Biochemist: The feature that stands out on this target, a DUF4154 domain-containing protein from Thermaceae, is a tryptophan on its first helix, exposed where a binder can cover it. The binder is a 92-residue helical minibinder. Here are both chains.

Target: MRGGLRQWGALLAALAALAPGSLPARAQAPLPLGGDFRPHAQVLGREEEVQRFVAYRTQSLLLVGSTPPFGGLERLLAGKSLTVVTGEADRGALAWLQGARYSLRLLPGRVRGGFLLADDRYLIARQQERWLLLDHPPTVVAIKQQLLLALQGAGR
Starting binder: MSKRFKKLFKKGKETAEGLIDIINYFIDLLIEVLQEGLSEEDFEEMEKEVDNAPYMSPGLKPFIKALLSLMRAIAKEVKQKKKEEKKKKKKK

Structure prediction before any mutation:
Amino acid sequence: MRGGLRQWGALLAALAALAPGSLPARAQAPLPLGGDFRPHAQVLGREEEVQRFVAYRTQSLLLVGSTPPFGGLERLLAGKSLTVVTGEADRGALAWLQGARYSLRLLPGRVRGGFLLADDRYLIARQQERWLLLDHPPTVVAIKQQLLLALQGAGR
Amino acid sequence: MSKRFKKLFKKGKETAEGLIDIINYFIDLLIEVLQEGLSEEDFEEMEKEVDNAPYMSPGLKPFIKALLSLMRAIAKEVKQKKKEEKKKKKKK
């Protein structure tokens, strides 16, 4: 935990050093975070639980990165929409989606990691053999808005 | 300047990469908060660092503060859950 706080300072400094022009200040409208939404977050210990949640409880998927947070996502896409936001350098890493229909949006450079946003409500991510399931629409919408601003700044 | 800052600066040639790094850091921290909690003093320190960041764009600062607010709310739930579990053990 304490090592994470040192990294927090370094991440903030790195963003400050990159200058405001990298994220257009005008396109960074206030985040629409609702104060009344109580967050619900849990750590799932089994991949099957995450796979079933996505299969049966979600419709509109946004993958950030080129690696899904669980295996078999490409087989769960029937009846769903998929958008992928990843780096230009990561295009080749999307071969596992060959044959699937999805929208592709590209950021400059490389996108590390991978997480899934669903239905403007859920965030799903993996850390080793643990899966975060966050149910908090204000946060998911805020992340999506920051990604859209980053895509607009890149002319994409 | 720490090793990690130098590494991020060398690799962070694009603002989009920096944004994703912040989101990934938040995800990792949230998993740890769910399992171990995080003290109010730690949240206050993190929030102070955000407020004092000299070159952060206006829209990014509210976004990061919203992420901290979420983690604080979840940490409160984790702490309350542990307190209630402790009470149940004392009743036995």
């Amino acid at each position: 935990m304490r090592g994470g706080l040192r990294q927090w300072g370094a991440l903030l400094a790195a963003l400050a050093a990159l200058a405001p022009g990298s994220l257009p200040a005008r396109a960074q409208a206030p985040l629409p975070l609702g104060g009344d939404f109580r967050p619900h977050a849990q750590v799932l210990g089994r991949e099957e639980e995450v796979q079933r949640f996505v299969a049966y409880r979600t419709q509109s998927l946004l993958l950030v990165g080129s690696t899904p947070p669980f295996g078999g996502l490409e087989r769960l896409l029937a009846g769903k929409s998929l958008t992928v936001v990843t780096g230009e350098a990561d295009r080749g890493a999307l071969a596992w989606l060959q044959g699937a229909r999805y929208s592709l949006r590209l950021l400059p450079g490389r996108v590390r990691g991978g997480f899934l946003l669903a239905d403007d409500r859920y965030l799903i991510a993996r850390q080793q053999e643990r899966w975060l399931l966050l149910d908090h629409p204000p946060t998911v919408v805020a992340i999506k808005q920051q990604l859209l601003l980053a895509l607009q700044g890149a002319g994409r | 300047m720490s090793k990690r800052f130098k590494k991020l600066f060398k690799k962070g040639k694009e603002t989009a990469e920096g944004l994703i790094d912040i989101i990934n850091y938040f995800i990792d921290l949230l998993i740890e908060v769910l399992q171990e909690g995080l003290s109010e003093e730690d949240f206050e320190e993190m929030e102070k660092e955000v407020d004092n960041a000299p070159y952060m764009s206006p829209g990014l600062k509210p976004f990061i503060k919203a992420l901290l607010s979420l983690m604080r709310a979840i940490a409160k739930e984790v702490k309350q859950k542990k307190k209630e579990e402790k009470k149940k053990k004392k009743k036995k």

Structural biologist: That tryptophan is W8 of the target. In the starting model, binder residues Y25, M46, V50, I64 and L68 all lie against it. Elsewhere, the binder's first helix runs past target strand residues such as F115, L123 and L132, and its third helix reaches P39 and R38. Every structure and binding effect we discuss is a computed estimate, and only experiments could confirm it.

Biochemist: The starting design is the first parent, then. Take E14N with L67A. E14, on helix 1, packs against target P108, and L67, on helix 3, only grazes T139. What is the net effect on binding?

Structural biologist: A large net loss, by prediction, so the parent stays. Neither N14 nor A67 keeps a steady contact, and the binder shifts. T15 loses S22 and L23, and I22 loses L11. Both new side chains are smaller, which may leave less to hold the binder in place, but the pair can't be separated.

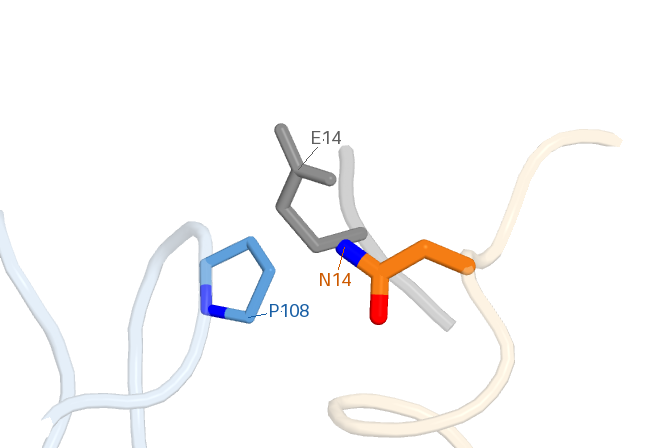
Close-up of E14N, with the old side chain in gray, the new one in orange and target residue P108 in blue. Throughout, dashed lines are the polar contacts of just the one model drawn; the text goes by what most predictions agree on, which may be fewer bonds.

Biochemist: Next, L70V with A73V, both on helix 3. L70 covers target P39, L134, H136 and T139, while A73 just brushes P39. Imagine a binder differing from the parent only by these mutations. How does its affinity compare?

Structural biologist: Higher than the parent's, according to the prediction, and by a plain margin. This candidate becomes the new parent, carrying V70 and V73. Both valines now pack on L33 and P39. F26 gains L134, P62 gains Q28 and A66 gains L31, although I22 loses L11 and I64 loses L12. The extra bulk at 73 probably helps fill the space beside P39, but the two mutations came together.

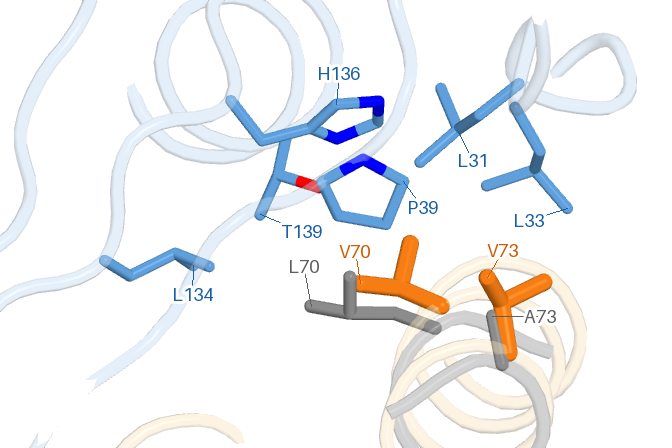
Close-up of L70V and A73V beside target residues L31, L33, P39, L134, H136 and T139.

Biochemist: Now I31F with Q35D, on helix 1. I31 packs on target Q127 and L132, and Q35 sits loosely near V43 and R130. Is the result a stronger or weaker binder?

Structural biologist: Neither; it is predicted to be comparable to the parent, which stays. F31 spreads over V43, R126, Q127, R130, W131 and L132. D35 forms a salt bridge with R130, and the side chain of E32 gains a hydrogen bond to the backbone of G4. These contacts look richer, and they don't explain the flat result.

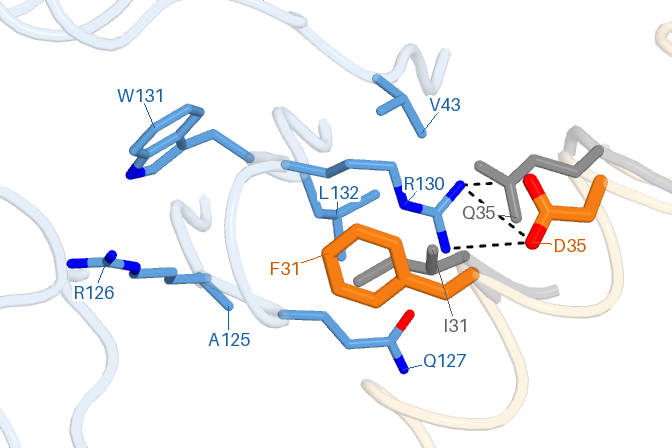
Close-up of I31F and Q35D beside target residues V43, A125, R126, Q127, R130, W131 and L132.

Biochemist: G59R with A66G, on helix 3. G59 passes close to target A25, R26 and Q146, and A66 packs on L31. What is the net effect on binding?

Structural biologist: No net effect is expected, and the parent is kept. R59 hydrogen-bonds to Q146 and packs on it and on L149, while G66 is left with only a glancing touch on L31. Arginine's added reach may offset what glycine gives up by having no side chain.

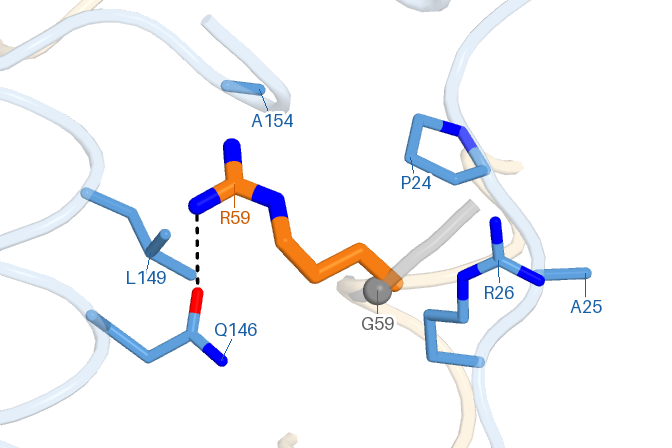
Close-up of G59R beside target residues P24, A25, R26, Q146, L149 and A154.

Biochemist: L68G with V73A, again on helix 3. L68 lies on target W8, and V73 packs on L33 and P39. How does the affinity compare with the parent's?

Structural biologist: Lower, the model predicts, so the parent is unchanged. G68 has no steady contact, and A73 keeps P39 but not L33. The binder shifts, P62 loses Q28, and V70 loses L33. Both mutations remove greasy bulk, a likely reason for the drop, though their shares are unknown.

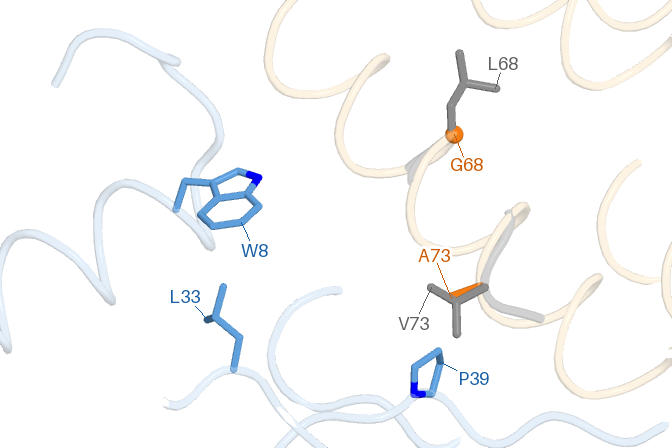
Close-up of V73A and L68G beside target residues W8, L33 and P39.

Biochemist: A triple: L34K, E49L and Y55I. L34, on helix 1, packs on target A41, Q42 and V43. E49, on helix 2, packs on W8, and Y55, in a loop, skims A16 and L18. Stronger or weaker?

Structural biologist: Neither; predicted binding is about the same, and the parent remains. K34 still packs on A41 and V43, and its side chain hydrogen-bonds to the backbone of A41. L49 stays on W8, and I55 lies loosely near L12, L15 and A16. I31 gains V43 and P58 gains A25, while V70 loses L33. Lysine's long carbon chain can probably stand in for part of leucine's packing.

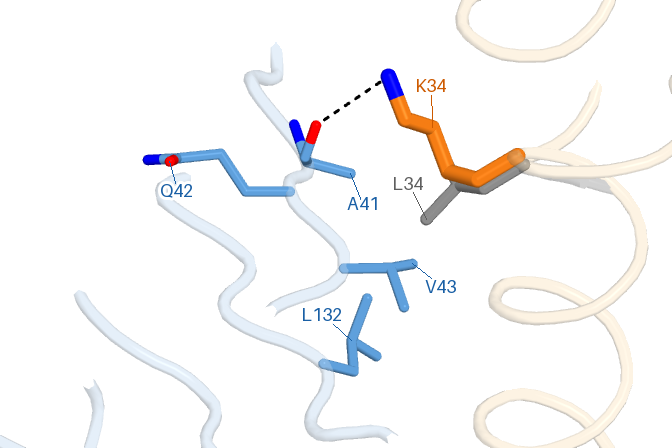
Close-up of L34K beside target residues A41, Q42, V43 and L132.

Biochemist: I31L, V50P and L67Q. I31 packs on target Q127 and L132, V50, on helix 2, packs on W8 and L12, and L67 has a slight touch on T139. What is the net effect?

Structural biologist: A net loss in predicted binding; the parent holds. L31 keeps both of isoleucine's contacts, and Q67 packs on T139 and hydrogen-bonds to it. P50 touches nothing steadily. The binder shifts, and F26, P62 and A66 lose L134, Q28 and L31, though V70 gains H136. Proline fits poorly inside a helix, so V50P is the likeliest culprit, but it isn't tested alone.

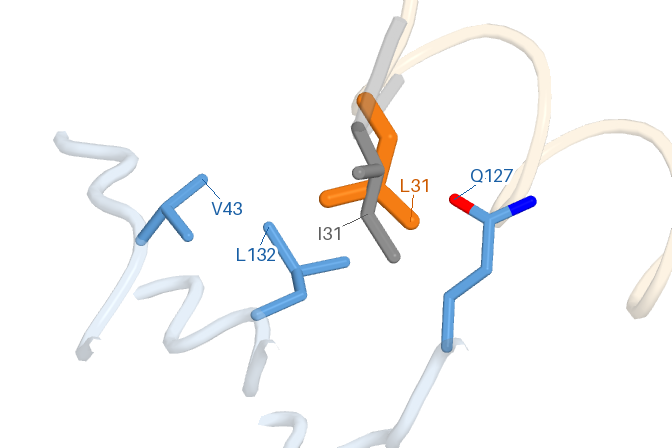
Close-up of I31L beside target residues V43, Q127 and L132.

Biochemist: K13L, T15Y and I22V, all on helix 1. K13 packs on target G109, T15 on S22 and I22 on L15. How would this candidate's affinity compare?

Structural biologist: Roughly unchanged, by prediction, so the parent stays. L13 moves to P108. Y15 trades S22 for A150 and a hydrogen bond to Q146, and V22 only skirts L11 and L15. Y55 also picks up P20. The larger tyrosine reaches new partners, and the gains and losses may simply balance.

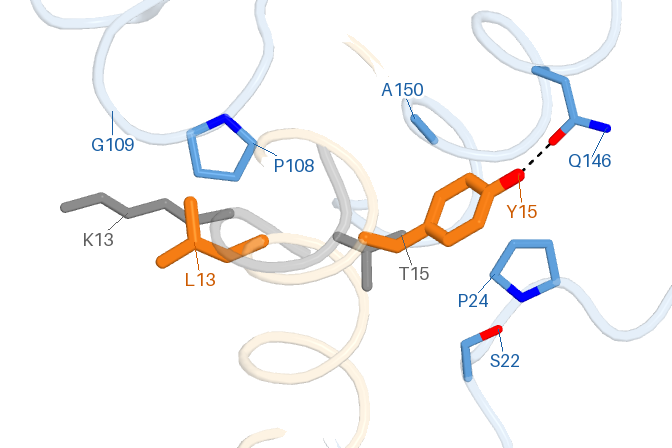
Close-up of T15Y and K13L beside target residues S22, P24, P108, G109, Q146 and A150.

Biochemist: I31F returns, now with P62A and E77D. I31 is on Q127 and L132 as before. On helix 3, P62 packs on target Q28, and E77 forms a salt bridge with R38. Stronger or weaker?

Structural biologist: Stronger, the prediction says, and plainly so. It becomes the new parent, adding F31, A62 and D77 to V70 and V73. F31 covers V43, A125, R126, Q127, R130, W131 and L132. A62 keeps Q28, and D77 keeps the salt bridge. T15 gains P24, L30 gains A41, and E32's side chain gains the hydrogen bond to the backbone of G4, while F63 loses I143. The broad phenylalanine is a plausible contributor, but I31F beside Q35D was neutral, so it can't take sole credit.

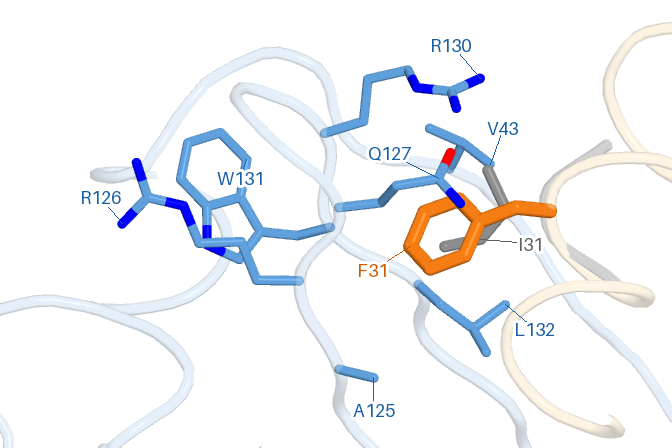
Close-up of I31F beside target residues V43, A125, R126, Q127, R130, W131 and L132.

Biochemist: L30S, F31D and I74F. L30 packs on target A41, L132 and L134, F31 has the wide footprint just described, and I74, on helix 3, packs on P39 and A41. What is the net effect?

Structural biologist: A large net loss is predicted, and the parent is retained. S30 and F74 have no steady contact, and D31 keeps only Q127. The binder shifts: F9 and K13 leave P108, and K13 also leaves G109. E14, I20 and L60 gain S22, V64 and L15. Two greasy side chains became smaller and polar against a largely greasy patch, a likely cause, though I74F is mixed in.

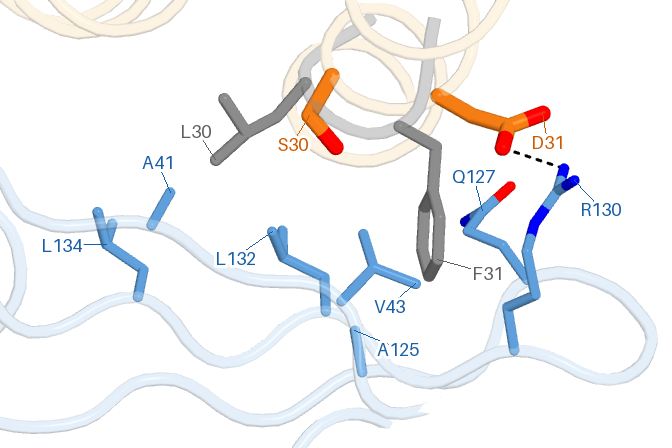
Close-up of F31D and L30S beside target residues A41, V43, A125, Q127, R130, L132 and L134.

Biochemist: F31D again, with L34M and D42W. L34 packs on target A41, Q42 and V43. D42, on helix 2, forms a salt bridge with R2 and packs on L5. How does the affinity compare?

Structural biologist: Much lower, as predicted, so the parent stands. The model doesn't settle on a reliable binding position, so new contacts can't be read. Losing the aromatic ring at 31 and the negative charge facing R2 may both hurt, but nothing here separates them.

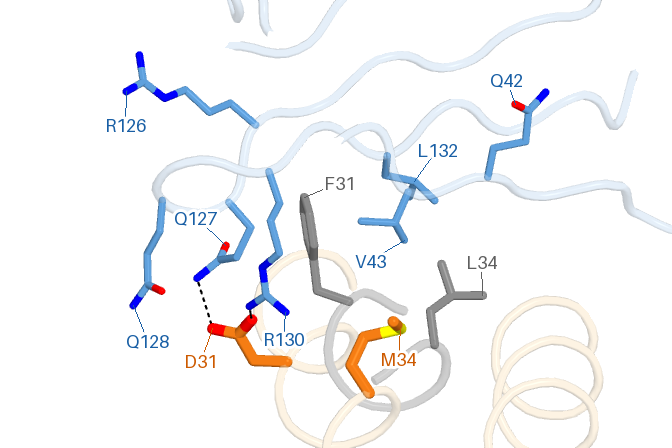
Close-up of F31D and L34M beside target residues Q42, V43, R126, Q127, Q128, R130 and L132.

Biochemist: G18D with G59R. G18, on helix 1, comes near target L15, L18 and L23, and G59 comes near A25, R26 and Q28. Stronger or weaker?

Structural biologist: Neither; the forecast is comparable binding, with the parent kept. D18 has no steady contact, and R59 makes only loose ones, with L23, A27, Q28, Q146 and L149. F9 loses P108, K13 loses G109, and T15 loses P24. With contacts lost and none clearly gained, the model's flat result isn't explained by what we can see at the interface.

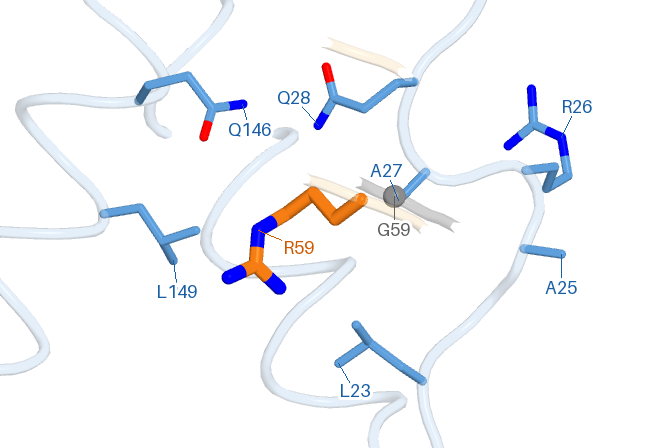
Close-up of G59R beside target residues L23, A25, R26, A27, Q28, Q146 and L149.

Biochemist: G59R once more, with M56L. M56, in the loop before helix 3, hovers near target L12 and L15, and G59 is placed as before. What is the net effect?

Structural biologist: No net effect, by prediction, and no change of parent. L56 packs on L15 and R59 on A25, and G37's backbone gains a hydrogen bond to R2. T15 loses P24 and its hydrogen bond to the backbone of S22. Gains and losses may cancel.

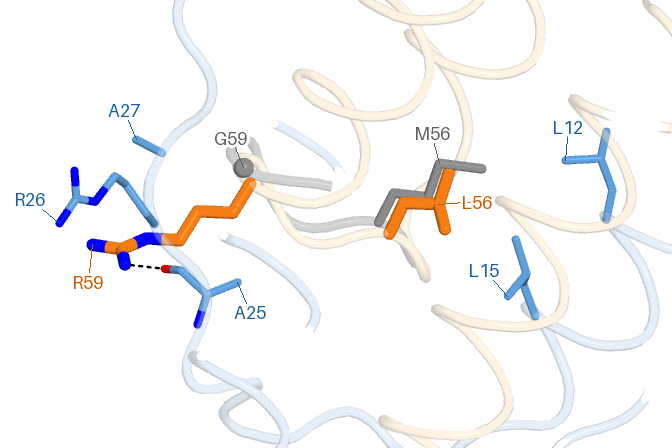
Close-up of G59R and M56L beside target residues L12, L15, A25, R26 and A27.

Biochemist: K13R, Y25W and F63L. K13 packs on target P108 and G109. Y25 packs on G4, Q7, W8 and L11, and its side chain hydrogen-bonds to the backbone of G4. F63, on helix 3, packs on A142 and Q146. How does the affinity compare?

Structural biologist: About equal to the parent's, the prediction suggests, so the parent stays. R13 keeps both contacts. W25 holds W8 and L11 but loses the hydrogen bond, and L63 moves to Q28. L60 gains L15, while L30 loses A41. Tryptophan is also large and aromatic, which probably preserves the core of tyrosine's packing.

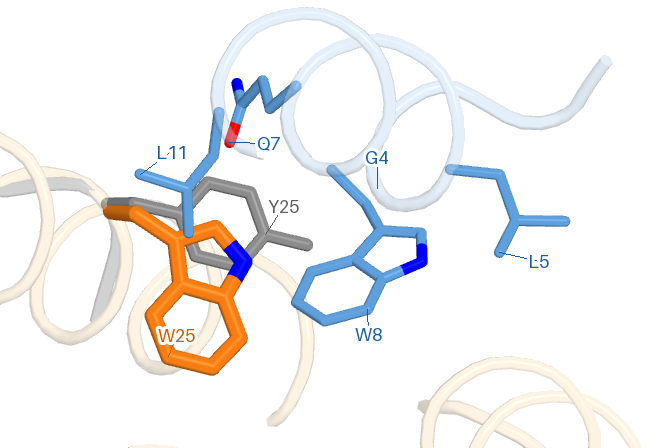
Close-up of Y25W beside target residues G4, L5, Q7, W8 and L11.

Biochemist: K13A, I22P and D77E. K13 packs on target P108 and G109, I22 on L15, and D77 pairs with R38. Stronger or weaker?

Structural biologist: Much weaker, as modelled, so the parent is unchanged. No dependable binding position emerges, so there are no new contacts to interpret. Proline in the middle of helix 1 is the likeliest problem. Glutamate at 77 already paired with R38 in the starting design, so D77E is a less likely cause.

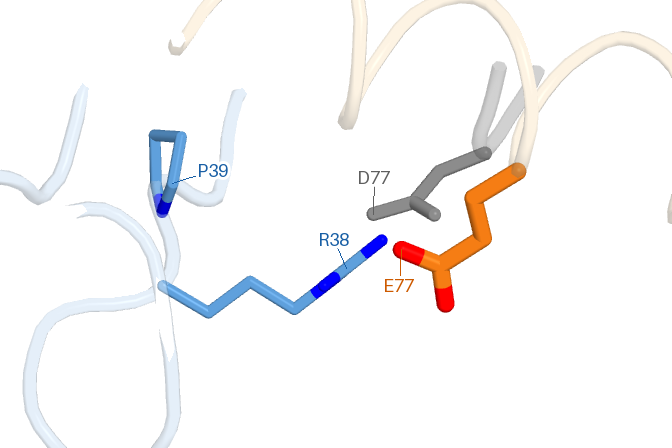
Close-up of D77E, laid onto the earlier design's pose, beside target residues R38 and P39.

Biochemist: Which design is best overall?

Structural biologist: The parent that has stood since I31F, P62A and E77D joined L70V and A73V. It is predicted to bind better than the starting design, with a confidently modelled interface.

Final binder: MSKRFKKLFKKGKETAEGLIDIINYFIDLLFEVLQEGLSEEDFEEMEKEVDNAPYMSPGLKAFIKALLSVMRVIAKDVKQKKKEEKKKKKKK

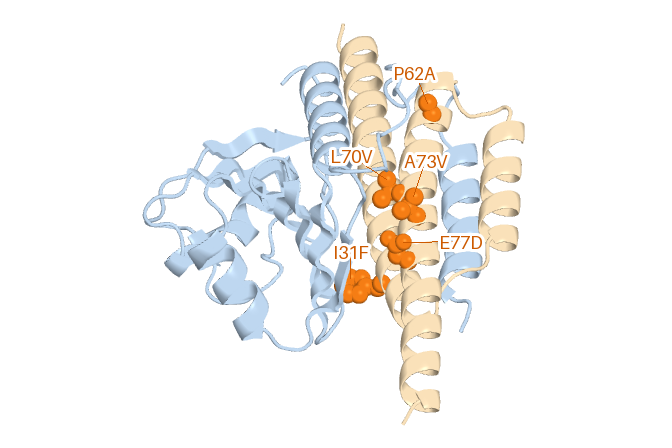
The whole final complex, with the target in pale blue, the binder in pale orange and the side chains that differ from the start as orange spheres.

Biochemist: So what does this target want from a binder?

Structural biologist: The predictions favor a greasy helix 1. Positions 23, 27 and 30 face target residues such as F115, L123 and L132, and L30S appears only in a candidate predicted to be much weaker. Position 31 suits a broad aromatic, with predicted results ranging from neutral to better, whereas aspartate there falls in two candidates predicted to be much weaker, never alone. Position 25 wants a large aromatic against W8 and L11.

On helix 3, valine at 70 and 73 suits L33 and P39, and L68 is best left on W8, though its loss was tested only alongside V73A. Acids belong at 42, facing R2, and at 77, facing R38, where either aspartate or glutamate can pair. Position 59 tolerates arginine in three candidates without any predicted gain. Above all, avoid proline within the helices: V50P and I22P both sit in candidates predicted to be weaker, though each had company.